Biochemist: The target is the acyl carrier protein of Corynebacterium: MSNDFSAQLQARFQGAQPRNDSPEPSDVYGKLTQLISKVTGITEGLERDARFEDLGVASLDFIELTVRAEDEFKVRLEEETMAEISTIGELVNYVEEHQ

The starting nanobody, numbered sequentially along its chain, is: QVQLVESGGGVVQPGRSLRLSCAASGFNFWIFSMGWYRQAPGKQRELVAYINADGSEIRYADSVKGRFTISRDNSKNTMYLQMNSLKPEDTAVYYCARGGWRDFSPEYWGQGTQVTVSS

A model of the two together, with the target as the first chain:
Amino acid sequence: MSNDFSAQLQARFQGAQPRNDSPEPSDVYGKLTQLISKVTGITEGLERDARFEDLGVASLDFIELTVRAEDEFKVRLEEETMAEISTIGELVNYVEEHQ
Amino acid sequence: QVQLVESGGGVVQPGRSLRLSCAASGFNFWIFSMGWYRQAPGKQRELVAYINADGSEIRYADSVKGRFTISRDNSKNTMYLQMNSLKPEDTAVYYCARGGWRDFSPEYWGQGTQVTVSS
């Protein structure tokens, strides 16, 4: 009941959310989607369950994305880790768990 | 887990062709460089052909240039080696190998497929 009304207001005023009034996102998901867009030019469909391969991310862009993410988040994205990460959400979760 | 399964080997006469396949599973094939290696009896395993993740960089051993063609189909998680104008010195076990994440240093190998070129 009141939770649905609050969620509807947040969706309608997403730009008024404290983290959205800045040119830079503050959470890992927001930072990663911005980085994906900078590296690949892809701006739509960047949901957590989206698969990098299905989004059409070029293989070399994915490698560049990984290198930049390591630098920004100060995490190690090892070969065995990246061999098994397929979705944006999986990468976000890994980064959040290993910062 | 990482699996690399070679197929397409056999016994052929000199001058004939074979096409090898390497079916990959258990990892994001599309982000890794791949290679074909071979080992003839009594010799060290040698790199035959290399292909990077999107196929934009390809290298061959001098002994196979102009005769062998490496390719990959990332939608099928498969790498290929087209071997034309086969010679007796091409006789070897051929291995599919996954390259390293950021350099080519293979740590994962298939079981190998025998290619024998003899009259």

Structural biologist: All structures and outcomes here are predicted rather than measured, so real binding may differ.

Biochemist: The first candidate changes the binder's tryptophan 30 to phenylalanine, in CDR1. What happens?

Structural biologist: Trp30 lies against the target's Phe52, Glu53, Val57, Ser59 and Phe62, and its backbone hydrogen-bonds to Ser59. The replacement is predicted to weaken binding, so the start remains the working design. The variant cannot be placed reliably, perhaps because the smaller ring covers too little of this broad patch.

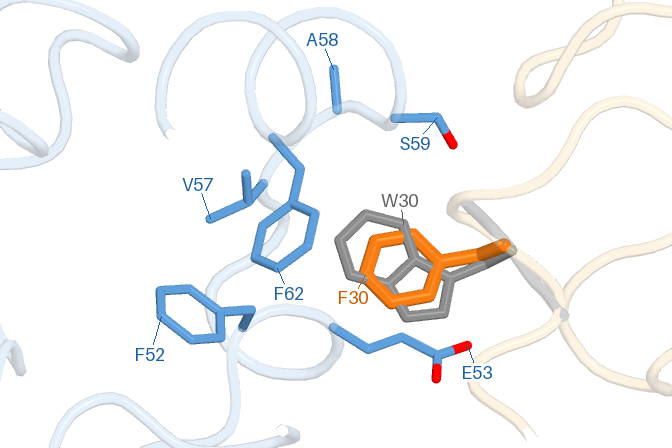
Tryptophan 30 to phenylalanine, with the old side chain gray, the new one orange, and target residues including Phe52, Val57 and Phe62 blue. Here and below, any dashes link polar atoms that lie close in one sampled model; the text goes by what most predictions agree on, which may be fewer bonds.

Biochemist: What about asparagine 28 to methionine, in the same loop?

Structural biologist: Asn28 hydrogen-bonds to the target's backbone at Met82, Ala83 and Ile85, and also to Ser86. Predicted affinity is lower, and Asn28 stays. No dependable binding arrangement emerges, probably because methionine lacks the amide that makes those side-chain bonds.

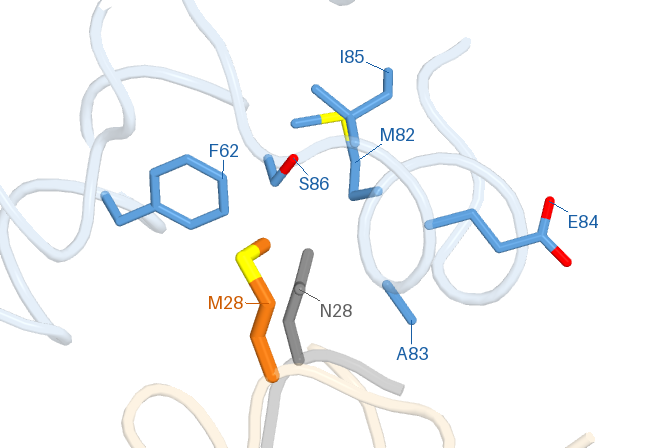
Asparagine 28 to methionine, beside target Met82, Ala83, Ile85 and Ser86.

Biochemist: How do isoleucine 31 to leucine and alanine 53 to serine fare together?

Structural biologist: Ile31 in CDR1 contacts the target's Phe62 and Met82, while Ala53 in CDR2 grazes its Ser59. This candidate ranks higher and becomes the working design. Leu31 rests against Ser59 and Phe62, and Ser53 hydrogen-bonds to Ser59, although the binder loses Trp30's backbone bond to Ser59 and Arg98's salt bridge to target Glu79. Either replacement could be responsible for the gain.

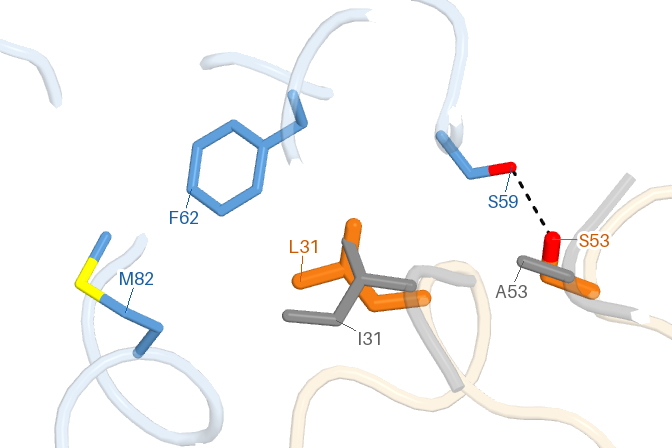
Isoleucine 31 to leucine and alanine 53 to serine, with target Ser59, Phe62 and Met82.

Biochemist: And tryptophan 30 to methionine?

Structural biologist: Trp30 now covers the target's Phe52, Glu53, Ser59 and Phe62. The predicted effect is strongly negative, so tryptophan stays. The binder's placement becomes uncertain. Methionine, like phenylalanine, is hydrophobic, which suggests that this patch also needs the breadth of the indole ring.

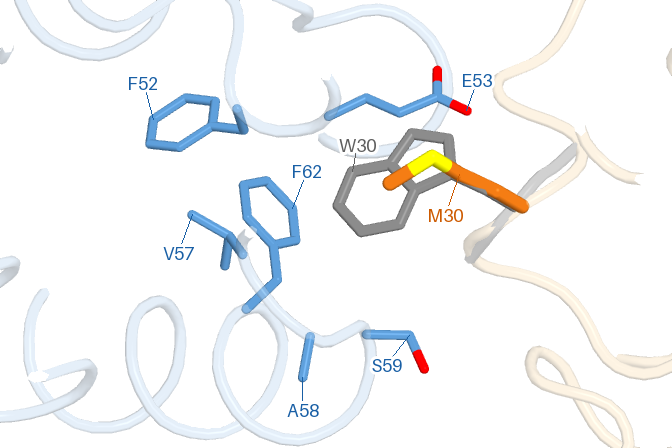
Tryptophan 30 to methionine, overlaid on the earlier design's pose, with target Phe52, Glu53, Ser59 and Phe62.

Biochemist: In CDR3, what does glutamate 107 to aspartate do?

Structural biologist: Glu107 sits near the target's Glu79 and Glu80, which share its negative charge. The replacement is expected to reduce affinity greatly and is dropped. There is no trustworthy structure to explain so large a loss, though aspartate keeps the repelling charge and might hold it in a more awkward spot.

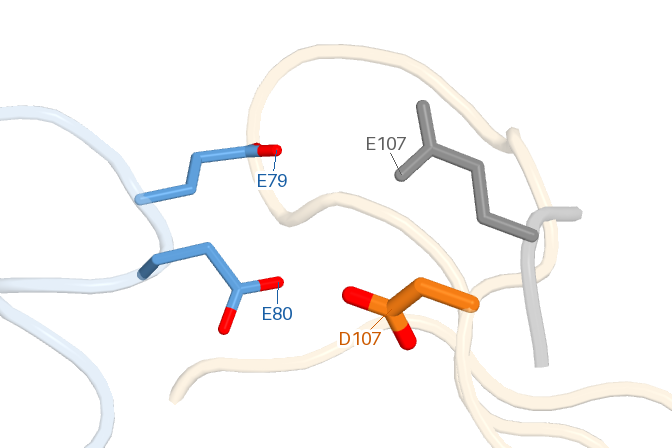
Glutamate 107 to aspartate, with target Glu79 and Glu80.

Biochemist: What comes of arginine 102 to leucine?

Structural biologist: Arg102, also in CDR3, only skims the target's Ile63, Thr66, Val67 and Glu70. Predicted affinity is higher with leucine, which joins the working design. Leu102 settles against Ile63, and a compact nonpolar side chain probably suits that hydrophobic helix surface better than a long, charged one.

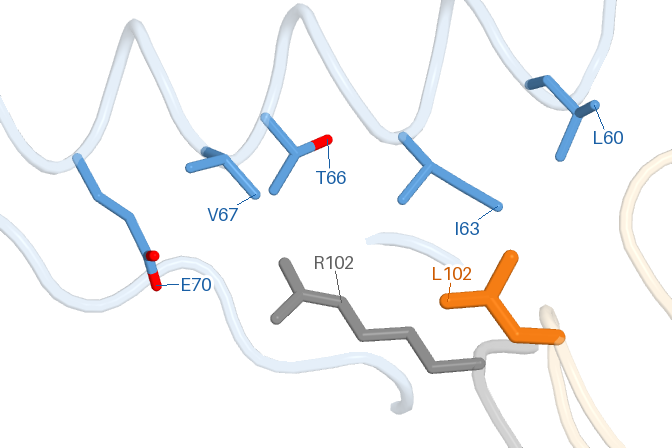
Arginine 102 to leucine, with target Ile63, Thr66, Val67 and Glu70.

Biochemist: And arginine 98 to serine, in that same loop?

Structural biologist: Arg98 forms a salt bridge with the target's Glu80. This candidate ranks far lower and is set aside. The prediction settles on no convincing complex. Serine is short and neutral, so the likely cost is losing a long, positive side chain beside an acidic surface.

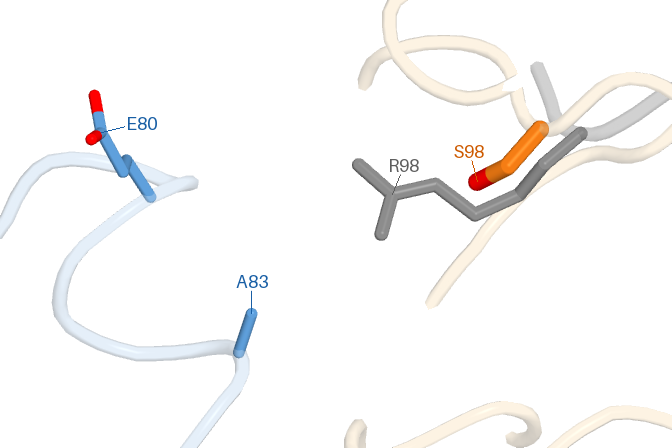
Arginine 98 to serine, with target Glu80 and Ala83.

Biochemist: What about glutamate 107 to arginine?

Structural biologist: In the working design, Glu107 lies close to the negative charge of target Glu80. The replacement is predicted to strengthen binding and is kept. Arg107 forms a salt bridge with target Glu79, and the binder's Arg98 regains its own bridge to that residue. Reversing the charge plausibly turns repulsion into attraction, which aspartate cannot do.

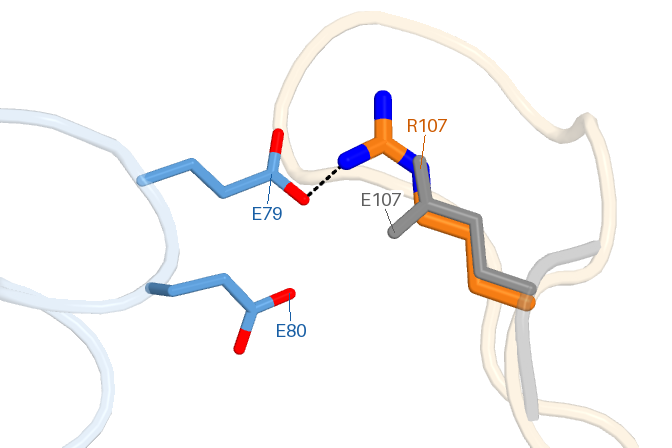
Glutamate 107 to arginine, with target Glu79 and Glu80.

Biochemist: Back in CDR1, how does phenylalanine 32 to aspartate fare?

Structural biologist: Phe32 leans on Glu79 and Ala83 in a target helix. Predicted affinity is much lower, so Phe32 stays. The variant has no well-defined position on the target. Presumably it suffers both from losing the ring and from bringing a negative charge near Glu79.

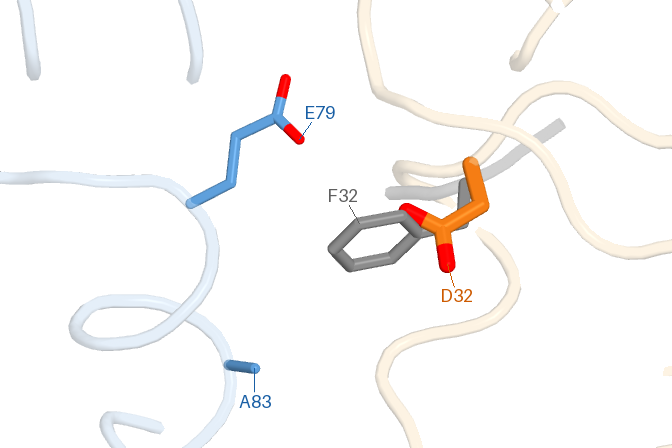
Phenylalanine 32 to aspartate, with target Glu79 and Ala83.

Biochemist: What happens with serine 53 to alanine, restoring the starting residue?

Structural biologist: Ser53 hydrogen-bonds to the target's Ser59. The predicted effect is positive, and Ala53 is carried forward. Alanine only brushes Ser59, while the binder's Phe27 gains contact with target Ala83. The hydrogen bond may not repay the cost of stripping water from serine. This also hints that Leu31 drives the earlier paired gain, although other positions have changed since.

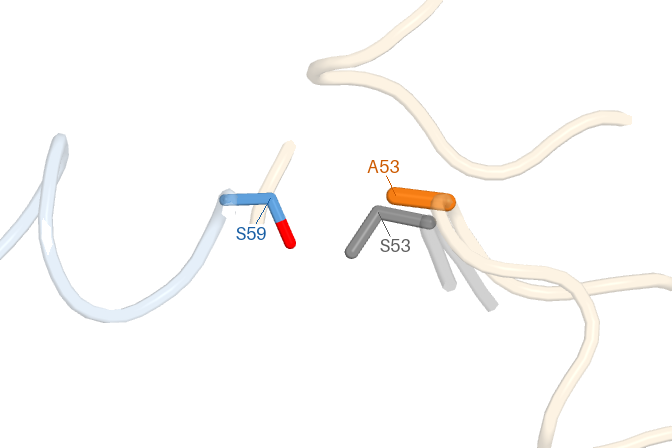
Serine 53 to alanine, with target Ser59.

Biochemist: And phenylalanine 27 to isoleucine?

Structural biologist: Phe27, in CDR1, rests on the target's Ala83. Predicted affinity is about the same, and the working design keeps phenylalanine. Ile27 hardly reaches Ala83, which suggests that this contact contributes little.

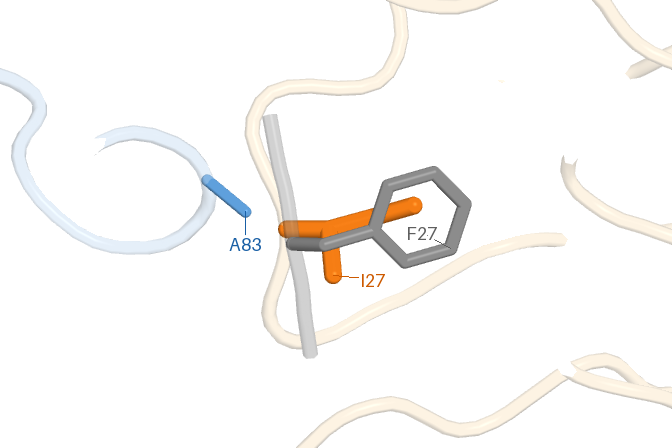
Phenylalanine 27 to isoleucine, with target Ala83.

Biochemist: Next door, what does glycine 26 to asparagine do?

Structural biologist: Gly26 has only a glancing contact with the target's Glu84. The candidate ranks about level, so glycine stays. Asn26 is just as marginal, apparently too far out for its amide to find a partner.

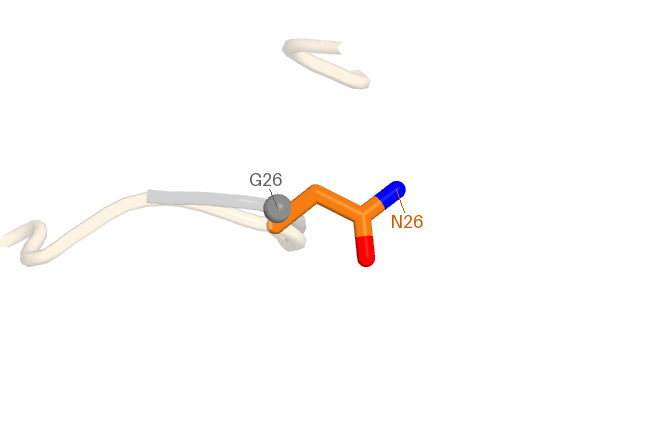
Glycine 26 to asparagine, with no target residue close enough to be drawn.

Biochemist: How about phenylalanine 32 to isoleucine?

Structural biologist: The Phe32 ring still lies against target Glu79 and Ala83. The replacement is predicted to weaken binding sharply and is not kept. Ile32 scarcely meets either residue. The binder also loses Phe27's contact with Ala83, Asn28's bond to the Met82 backbone and Arg98's salt bridge to Glu79. Taken with the aspartate result, this suggests that the flat ring both fills space and helps seat its neighbours.

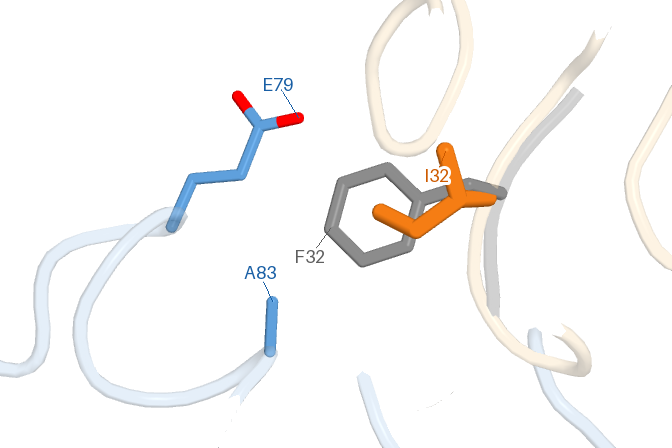
Phenylalanine 32 to isoleucine, with target Glu79 and Ala83.

Biochemist: What does glycine 26 to tyrosine give?

Structural biologist: Gly26 sits at the rim, just within reach of target Glu84. The predicted effect is neutral, leaving the working design as it is. Even tyrosine only grazes Glu84, so side-chain size seems to matter little here.

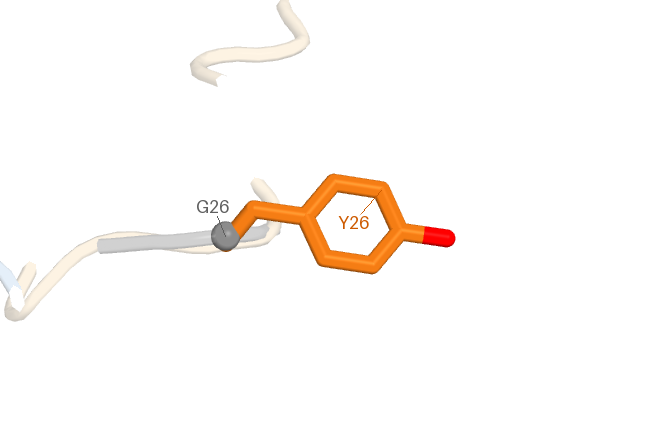
Glycine 26 to tyrosine, with no target residue near enough to show.

Biochemist: And asparagine 28 to glycine?

Structural biologist: Besides its side-chain bonds to target Met82, Ala83, Ile85 and Ser86, Asn28 nestles against Ala83 and bonds to it backbone to backbone. The replacement is expected to reduce affinity, so asparagine remains. Gly28 keeps only the bond between backbones, and the binder's Phe27 loses contact with Ala83. As with methionine, the missing amide is the likely cause.

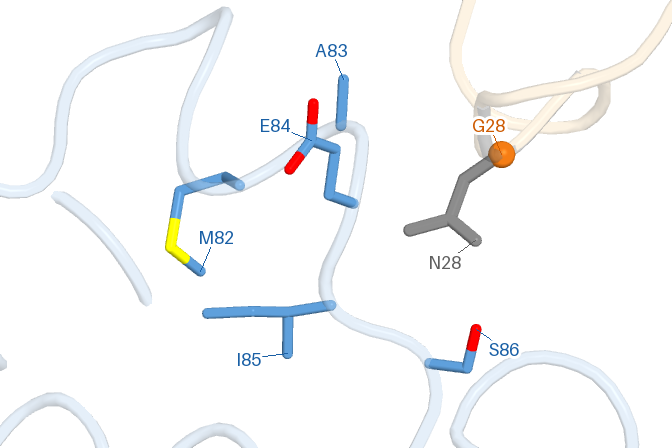
Asparagine 28 to glycine, with target Met82, Ala83, Ile85 and Ser86.

Biochemist: How does arginine 98 to lysine compare?

Structural biologist: Arg98 now pairs with both Glu79 and Glu80 on the target. Predicted affinity is essentially unchanged, and arginine is retained. Lys98 makes no lasting target contact, and the binder's Tyr108 loses its hydrogen bond and packing with Glu80, so the contacts do not explain the tie. Given the serine result, a long, positive side chain may matter more than any particular salt bridge.

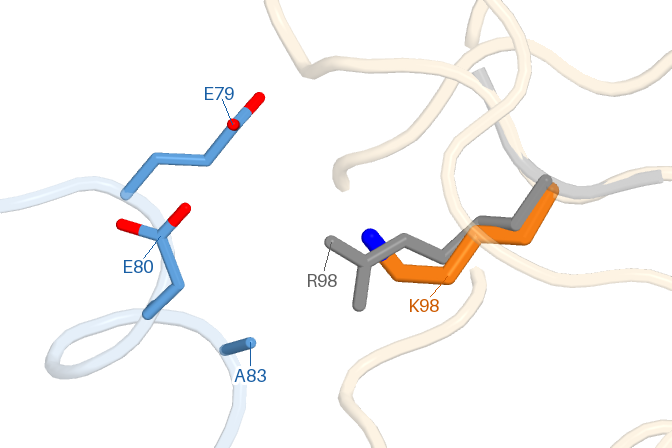
Arginine 98 to lysine, with target Glu79, Glu80 and Ala83.

Biochemist: What about asparagine 28 to proline together with glycine 100 to alanine?

Structural biologist: Asn28 holds its hydrogen-bond network along the target from Met82 to Ser86, while Gly100 in CDR3 lightly touches target Glu79. The candidate ranks far lower, and neither replacement is kept. Pro28 contacts Ala83 without hydrogen bonds, and Ala100 still only skims Glu79. The binder's Trp30 regains its backbone bond to Ser59, but Phe27 parts from Ala83, Arg98 from Glu80 and Trp101 from Ile63. Losing the amide probably contributes, though the effects of the two replacements cannot be separated.

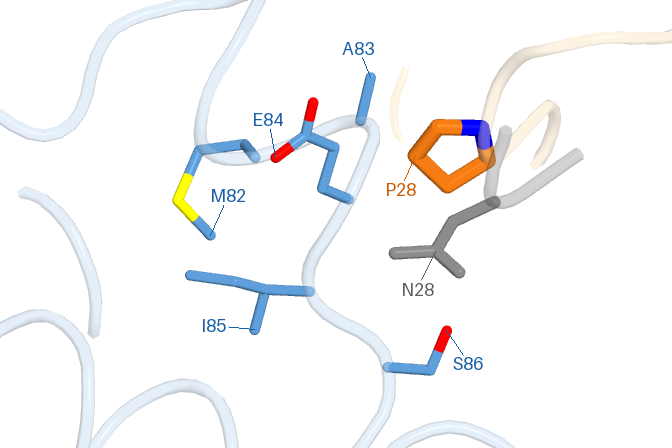
Asparagine 28 to proline, with target Met82, Ala83, Ile85 and Ser86.

Biochemist: Which design comes out best overall?

Structural biologist: The working design with Leu31, Leu102 and Arg107 ranks far higher than the start, and its interface is predicted with confidence. Its sequence is: QVQLVESGGGVVQPGRSLRLSCAASGFNFWLFSMGWYRQAPGKQRELVAYINADGSEIRYADSVKGRFTISRDNSKNTMYLQMNSLKPEDTAVYYCARGGWLDFSPRYWGQGTQVTVSS

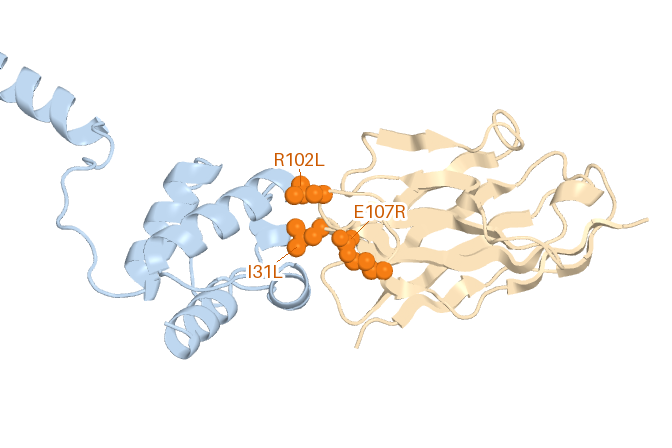
The whole final complex, with the target pale blue, the binder pale orange and the side chains that differ from the start as orange spheres.

Biochemist: So what does this target want from a binder?

Structural biologist: In CDR1, the predictions favor the amide of Asn28 for bonding to the target's backbone where the helix ends around Ala83. They favor the broad ring of Trp30 over target Phe52 and Phe62, probably with leucine beside it at 31, and the aromatic Phe32 against target Glu79 and Ala83. In CDR2, alanine is preferred to serine at 53.

In CDR3, they favor nonpolar Leu102 on target Ile63, and long, positive side chains at 98 and 107 near the acidic Glu79 and Glu80. Trp101 spans the target's helices, touching Phe62, Ile63, Thr66 and Met82 and hydrogen-bonding to Glu79, although no candidate tests it.

The predictions argue against acidic residues at binder positions 32 and 107, smaller side chains at 30 and 32, a short neutral one at 98, and giving up the amide at 28. Positions 26 and 27 appear tolerant, with little to gain from the replacements tried.